# A nanobody along the strand of a bacterial PDZ domain

The surface covered by this nanobody ran along a β-strand of a PDZ/DHR/GLGF domain protein from Gammaproteobacteria. A glycine-rich loop lay at one end of the strand, a loop with two phenylalanines at the other, and a helix alongside.

Target sequence: MKTIIAALILCFACTGYAGEKGSIGFSGDVAVDGFFNPEIASFKVKEVYADSPAEKAGLMAGDEVLAIEDCEIPGCDTDDAQELMERAPGEELRLKVKTKEGEEKDIVIKVGEPK

Starting nanobody: EVQLVESGGGLVQPGGSLRLSCAASGFTFSNYWMYWVRQAPGKGLEWVATINKDGSSTYYVDSVKGRFTISRDNAKKSLYLQMNSLRAEDTAVYYCARLVAFHDDGVLENSLFLYRGQGTLVTVSS

This is the structural model for those sequences.
């Protein structure tokens, strides 16, 4: 029992320190094309979490993501997209979006602390 | 609302043929790659065939290569699977599918999820 508690404390110390992915605060539905080299065909914001960095940046449910940084959609490889979205707290993530009304705008999310 | 409706399944003898159809609605069909997958009784999903947006490239799992042909008609928003020289091991529920992933909080799930219809049963039996 006491040994297990000590091991859990050590494992807690192994969880993300500086450089870990921060929180951005939205979910999305992603359509993927290809098989061996999958790429994003479309990326639609499904939910923006309350009091999140995404909400503060003005991201809205129903927005269509047209680019993650300089990686344009459709076409952005899924691996590249994942790498670009792995941001540390305090870093910025830039999204180009098209709103439900058809307006294109840039959204800059200041990445928050890990959840 | 994205919908995929499969049809054309049935009971067929080994060596026989079937043609599956999939009617798509609720999305711009011609903008997406399409997939056929199948699930044999008591087994997981197996990828069968893939076709690109305009039908110029097709891909098949080795076990069906030379026997199955995937095709599409973008004007009719329809996907097809012509299945020839059927074998007992082809017995499965066949699904028309679009490949999706789920993003949550900066993480794109590394296992791709298949958006699919209710399926159509193909039984190959003597």
């Amino acid at each position: 029992m006491k040994t297990i508690i000590a091991a859990l404390i050590l494992c807690f110390a192994c969880t993300g320190y500086a450089g870990e992915k921060g929180s951005i605060g939205f979910s999305g539905d992603v359509a993927v094309d290809g098989f061996f080299n999958p790429e994003i065909a479309s990326f639609k914001v499904k939910e923006v979490y309350a009091d999140s960095p995404a909400e503060k940046a003005g991201l809205m449910a129903g927005d269509e993501v047209l680019a993650i940084e300089d990686c344009e959609i459709p076409g952005c490889d899924t691996d590249d997209a994942q790498e670009l979205m792995e941001r540390a707290p305090g870093e910025e993530l830039r999204l180009k979006v098209k709103t439900k009304e058809g307006e294109e705008k840039d959204i800059v999310i200041k990445v928050g602390e890990p959840k | 609302e994205v919908q995929l409706v499969e049809s054309g399944g049935g009971l067929v003898q080994p060596g026989g043929s079937l043609r599956l159809s999939c009617a798509a609605s609720g999305f711009t069909f011609s903008n997406y790659w399409m997939y056929w997958v199948r699930q044999a009784p008591g087994k997981g999903l197996e990828w069968v065939a893939t076709i690109n947006k305009d039908g110029s490239s097709t891909y098949y799992v080795d076990s069906v290569k030379g026997r199955f042909t995937i095709s599409r008609d973008n004007a009719k928003k329809s996907l097809y699977l012509q299945m020839n020289s059927l074998r007992a091991e082809d017995t499965a529920v066949y699904y028309c599918a679009r490949l999706v992933a789920f993003h949550d909080d900066g993480v794109l799930e590394n296992s791709l999820f298949l958006y699919r219809g209710q399926g159509t049963l193909v039984t190959v039996s003597s």

The binder's CDR3 paired with the strand through backbone hydrogen bonds to target F26, G28, V30 and V32, while CDR1, CDR2 and framework residue W47 gathered around target residues 31 to 36. Numbering is sequential along each chain and follows no antibody scheme.

All structures and binding effects here were computed, and however believable, none was measured. Each step altered the reference, the best design up to that point, and was compared with it.

## CDR3 between strand and helix

Step 1 made the change D105→L, and predicted affinity decreased sharply. The aspartate had hydrogen-bonded to target S23 and the backbone of I24 and G25, paired its own backbone with F26, and formed a salt bridge with K115. With leucine, the complex could not be modelled reliably. A hydrocarbon side chain offers neither hydrogen bonds nor charge, so the binder probably lost an anchor in this loop.

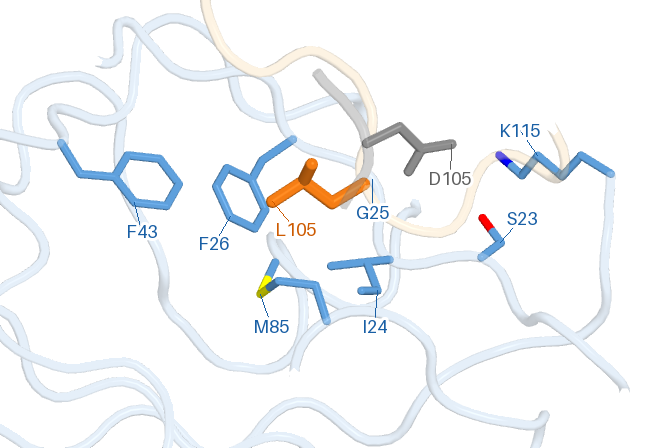
D105→L, with the old side chain in gray, the new one in orange, and target residues including S23, I24, G25 and K115 in blue. The close-ups each come from a single predicted structure, whose polar contacts are dashed; a bond that most other predictions lack is treated as absent in the text.

Step 2, F102→Y, underperformed the reference in silico by a wide margin. The phenylalanine had rested against target S27, whereas the tyrosine variant found no dependable placement. The two side chains differ by only a hydroxyl, and the contacts did not explain so large an effect.

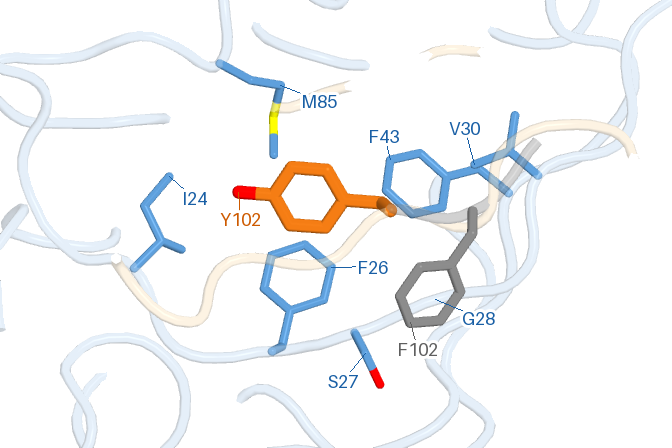
F102→Y beside the target strand at F26, S27, G28 and V30.

With G106→T in step 3, predicted affinity fell steeply. The glycine backbone had hydrogen-bonded to Q82 on the target helix, and the variant's position was left uncertain. Glycine takes little room and adopts backbone angles that other residues resist, and either property may have mattered here.

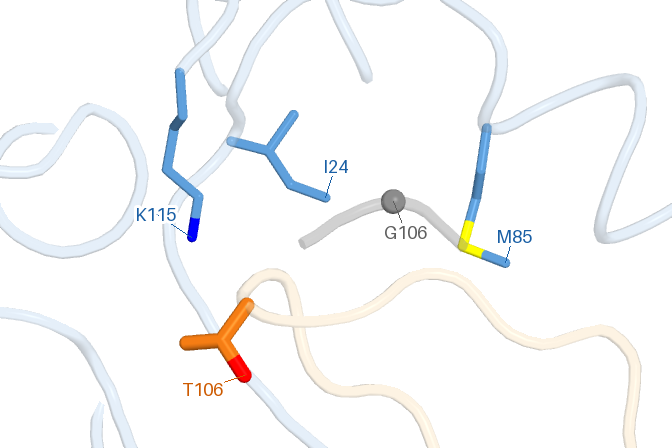
G106→T laid onto the earlier design's pose, with target I24, M85 and K115.

Step 4 introduced F102→K, which outperformed the starting design in silico and became the reference. In place of the ring's contact with target S27, the lysine only grazed G28 and D29. A positive charge near the acidic D29 could have helped, something neither phenylalanine nor tyrosine could supply, although no salt bridge was seen at this step.

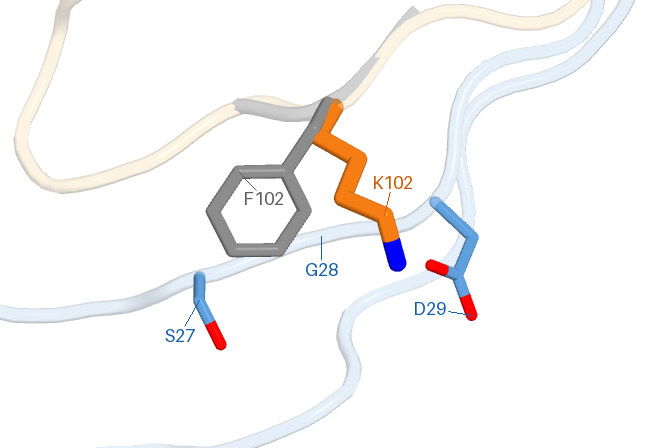
F102→K with target S27, G28 and D29.

In step 5, L108→G brought a large decrease in predicted affinity. The leucine had lain against target V30 on the strand and T78 on the helix, and without it no trustworthy complex emerged. Glycine presumably removed the nonpolar bridge between these elements and may also have loosened CDR3.

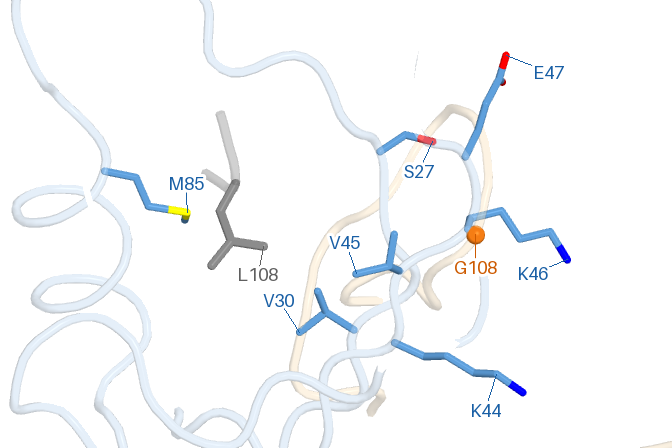
L108→G placed on the earlier design's pose, with target residues including S27, V30 and M85.

Step 6 tried G106→K, and the variant fell far below the reference in silico. The glycine had sat just within reach of target K21, I24 and M85; the lysine variant could not be placed with confidence. Repulsion from K21 was possible, but neutral threonine had also fared badly, so the loss of glycine was the simpler explanation.

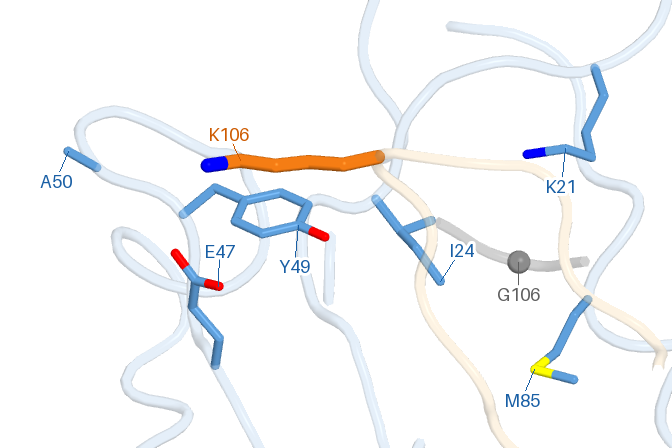
G106→K overlaid on the earlier design's pose, with target residues including K21, I24 and M85.

After A101→L in step 7, predicted affinity decreased. Leucine kept alanine's backbone pairing and contact with target V30, and reached V32 and T78 as well. Those residues already met binder L99 and L108, so the extra bulk may have crowded an occupied space. Touching more of the target did not by itself improve a design.

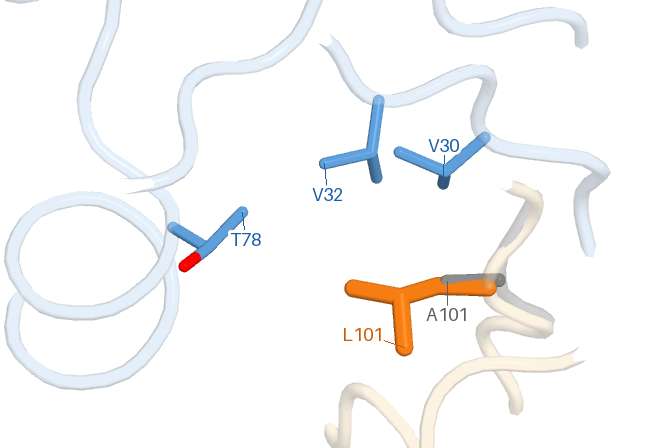
A101→L with target V30, V32 and T78.

Step 8 combined L112→F + L114→D; predicted affinity increased, and both changes joined K102 in the reference. Binder L112 had leaned on target V32, but F112 made no lasting contact with the target, and position 114 made none before or after. The contacts therefore gave no reason for the gain. An effect on the shape of CDR3 was conceivable, and neither change could be credited alone.

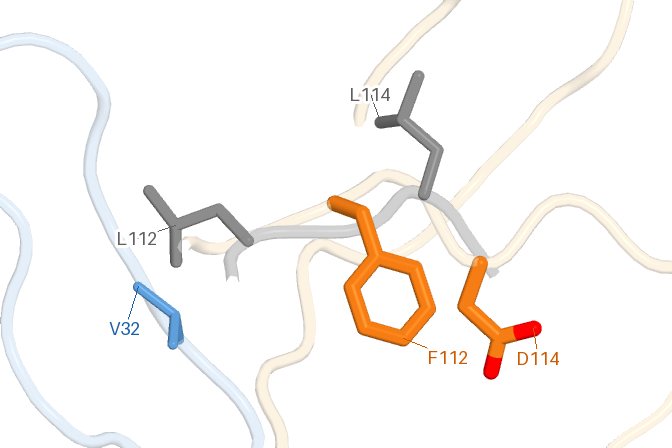
L112→F + L114→D with target V32.

## CDR1 and the phenylalanine loop

Step 9, W33→P, greatly underperformed in silico. The tryptophan had covered target D33 and G34 while its backbone hydrogen-bonded to D33. Proline, which has no backbone NH and a much smaller ring, touched target V32, D33 and A41 without that bond. Binder Y32 also lost target A41 and S42, and binder K53 lost a salt bridge to D33. New contacts from binder Y35 to target V32 and from binder F113 to target F35 evidently did not compensate.

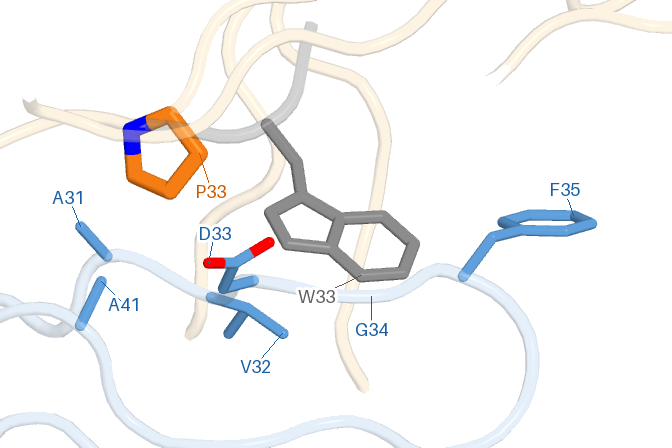
W33→P with target residues including V32, D33, G34 and A41.

The change in step 10 was Y32→H, and it lowered predicted affinity. Tyrosine had lain over target A31 and A41 and hydrogen-bonded to S42. Histidine merely brushed these residues and D33, which suggested that it was too short to cover the alanines and still reach a polar partner.

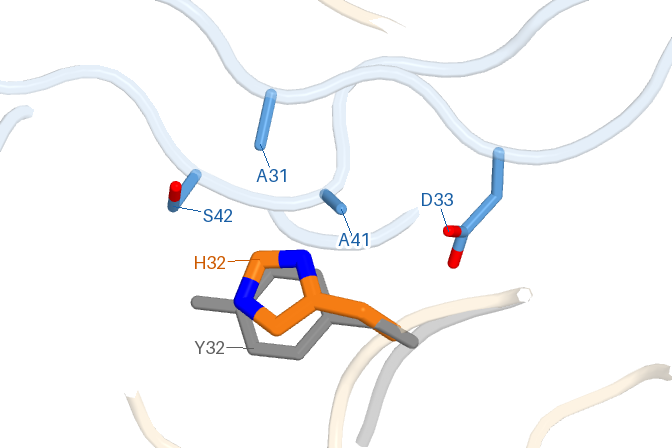
Y32→H with target A31, D33, A41 and S42.

Step 11 made Y35→M, with a steep drop in predicted affinity. The tyrosine had hydrogen-bonded to the backbone of target G34, whereas methionine only skimmed target F35. Nearby, binder Y32 lost its hold on target A41 and S42, and binder W33 bonded to D33 through its side chain instead of its backbone. Binder A101 gained contact with target V30, but CDR1 as a whole appeared to have been unsettled.

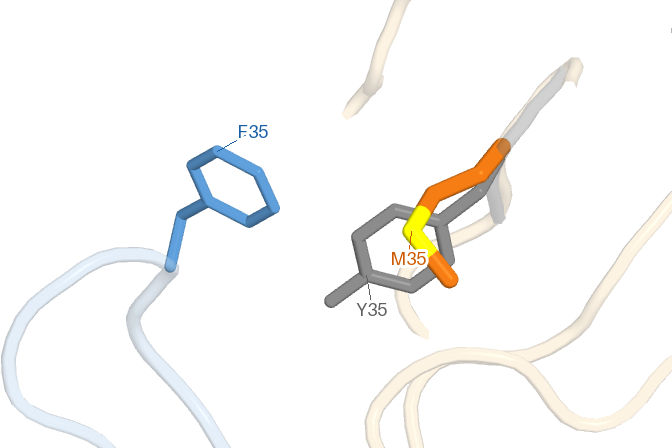
Y35→M with target F35, the old binder laid onto the new pose.

Y35→L, in step 12, also underperformed heavily in silico. Leucine scarcely reached target F35, and the bond to G34 was gone, as were binder Y32's contacts with A41 and S42 and binder W33's backbone bond to D33. Binder T50 and L99 now met target F35, and A101 met target V30, without rescuing the design. Two nonpolar replacements with similar losses implied that the tyrosine's reach and hydroxyl helped to seat CDR1.

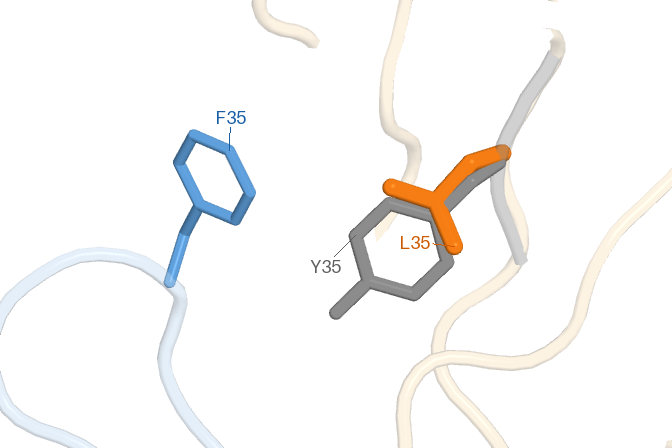
Y35→L with target F35, the old binder superposed on the new pose.

## The edges of the site

Step 13 tested V107→H, and predicted affinity stayed about level, so the reference kept valine. That CDR3 residue had rested on target K21. Histidine made only glancing contact with K21 and Q82, while binder Y32 settled against target S42. The valine's contact seemed to contribute little.

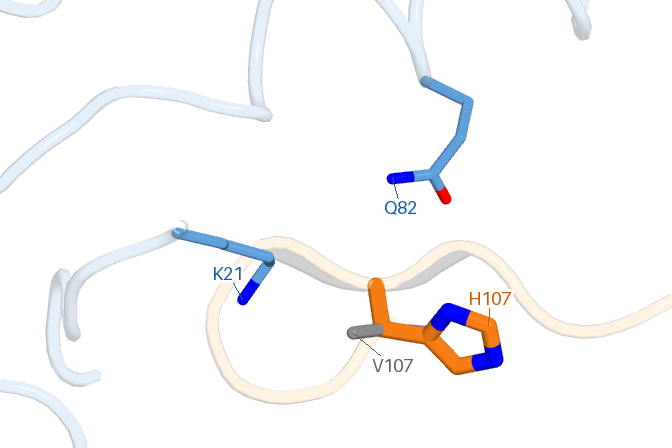
V107→H with target K21 and Q82.

In step 14, Y32→R outperformed the reference in silico and was carried forward. Arginine preserved the contact with target A31 and A41, and exchanged the hydrogen bond to S42 for one to the backbone of target V32. It also formed a salt bridge with target D33, which binder K53 gave up. Unlike histidine, it was apparently long enough to lie across the alanines and deliver its charged tip to polar partners.

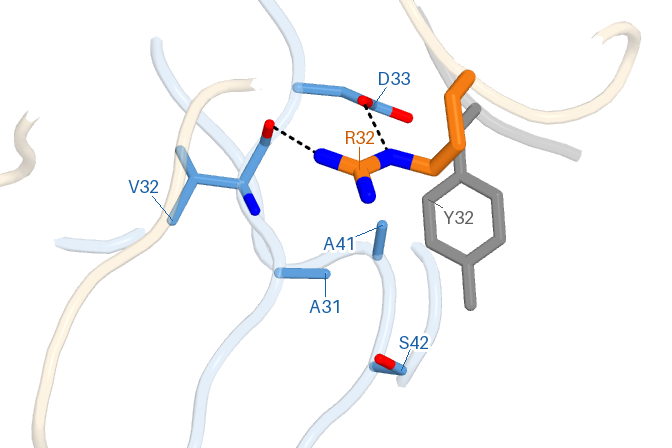
Y32→R with target A31, V32, D33, A41 and S42.

## The hydrophobic pocket and the flanking loops

Step 15 paired H103→M + D104→H, which roughly matched the reference in silico and was not retained. Binder H103 had sat against target F26, G28, F43 and M85, with a hydrogen bond to the F26 backbone. Methionine lost that bond but filled much the same pocket and kept the backbone pairing with G28. At position 104, a hydrogen bond to target Y49 gave way to faint contacts, while binder D105 came to rest against Y49. Either both changes were tolerated or their effects cancelled.

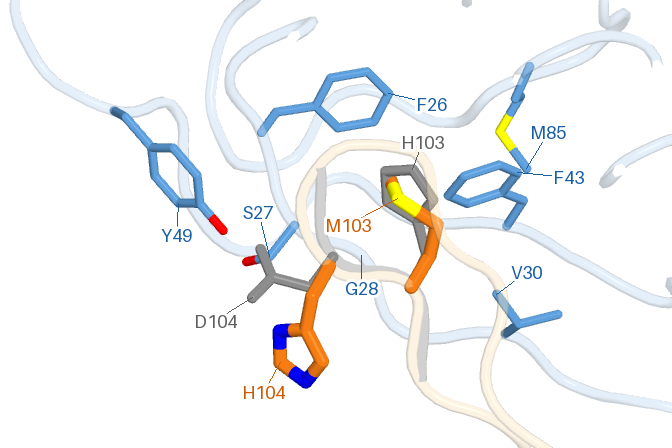
H103→M + D104→H with target residues including F26, F43, Y49 and M85.

With G106→F in step 16, predicted affinity decreased. The ring lay against target K21, but the backbone bond to Q82 disappeared, as did the bond from binder D105 to target S23. Added contacts from binder H103 to target S27 and G28 did not make up for this. The penalty was milder than those of threonine and lysine on earlier references, so size alone was an unlikely cause; all three results fitted a loop shape that favored glycine.

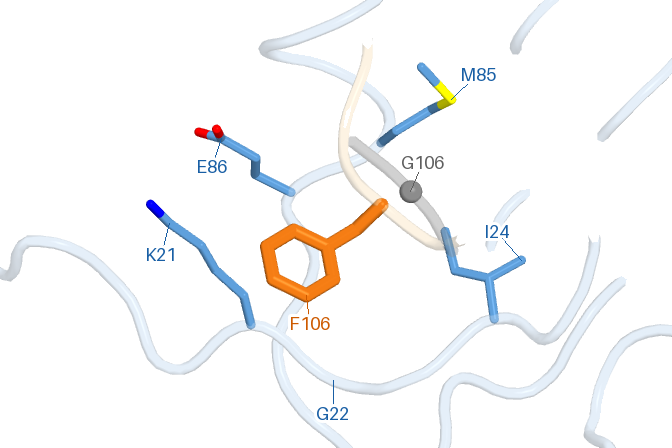
G106→F with target residues including K21, G22, I24 and M85.

Step 17, H103→F, left predicted affinity essentially unchanged, and histidine stayed. Phenylalanine gave up the hydrogen bond to the target F26 backbone, yet still nestled among F26, F43 and M85, added S27 and paired with G28. Together with the methionine variant, this suggested that filling the pocket counted for more than the side chain's hydrogen bond.

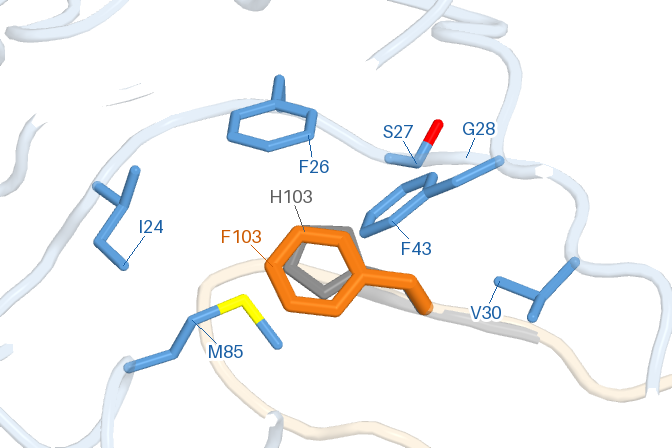
H103→F with target residues including F26, S27, G28, F43 and M85.

Step 18 made W33→R in CDR1, and the variant underperformed severely in silico. Tryptophan had spread across target D33, G34 and F35, with a backbone bond to D33; arginine hardly met D33 and G34. Binder Y35 lost its bond to G34, and binder W47 and Y59 both parted from target F35. A positive charge near D33 was thus not enough. As with proline, the spreading losses suggested that the broad indole helped hold this part of the interface together.

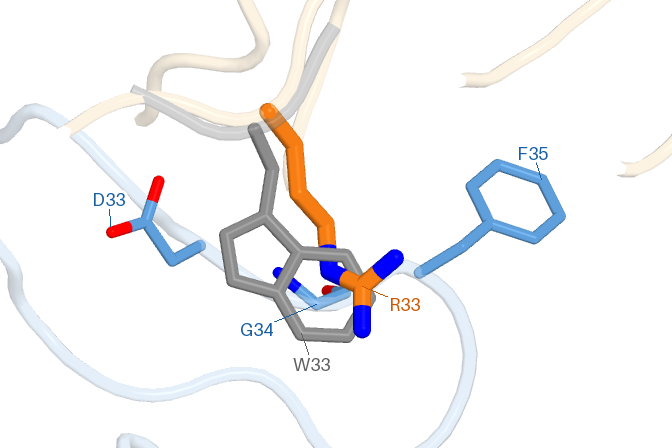
W33→R with target D33, G34 and F35.

## The whole interface

The best design was the reference set in step 14, carrying Y32→R + F102→K + L112→F + L114→D. It far outperformed the starting nanobody in silico, and its interface was modelled with confidence. In that model, binder K102 formed a salt bridge with target D29, though it also lay near the like-charged target K46.

Final nanobody: EVQLVESGGGLVQPGGSLRLSCAASGFTFSNRWMYWVRQAPGKGLEWVATINKDGSSTYYVDSVKGRFTISRDNAKKSLYLQMNSLRAEDTAVYYCARLVAKHDDGVLENSFFDYRGQGTLVTVSS

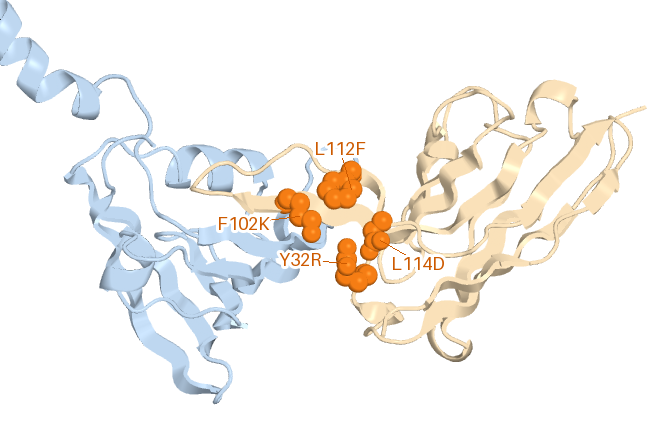
The whole final complex, with the target in pale blue, the binder in pale orange and the side chains that differ from the start as orange spheres.

The predictions favored a CDR3 whose backbone paired with the target strand at binder positions 99, 101, 103 and 105. Around that pairing they favored aspartate at 105 for the glycine-rich loop and target K115, glycine at 106, a small residue at 101, lysine at 102, and leucine at 108 between strand and helix. Position 103 accepted histidine or phenylalanine in the pocket, and 107 tolerated histidine. F112 and D114 were favored as a pair, without steady target contact.

In CDR1, the predictions favored arginine at 32 facing target D33, tryptophan at 33 over the phenylalanine loop, and tyrosine at 35 bonded to target G34. They weighed against nonpolar replacements at 35 or 105, a side chain at 106, added bulk at 101, tyrosine at 102, histidine at 32, and removal of the large side chains at 33 and 108.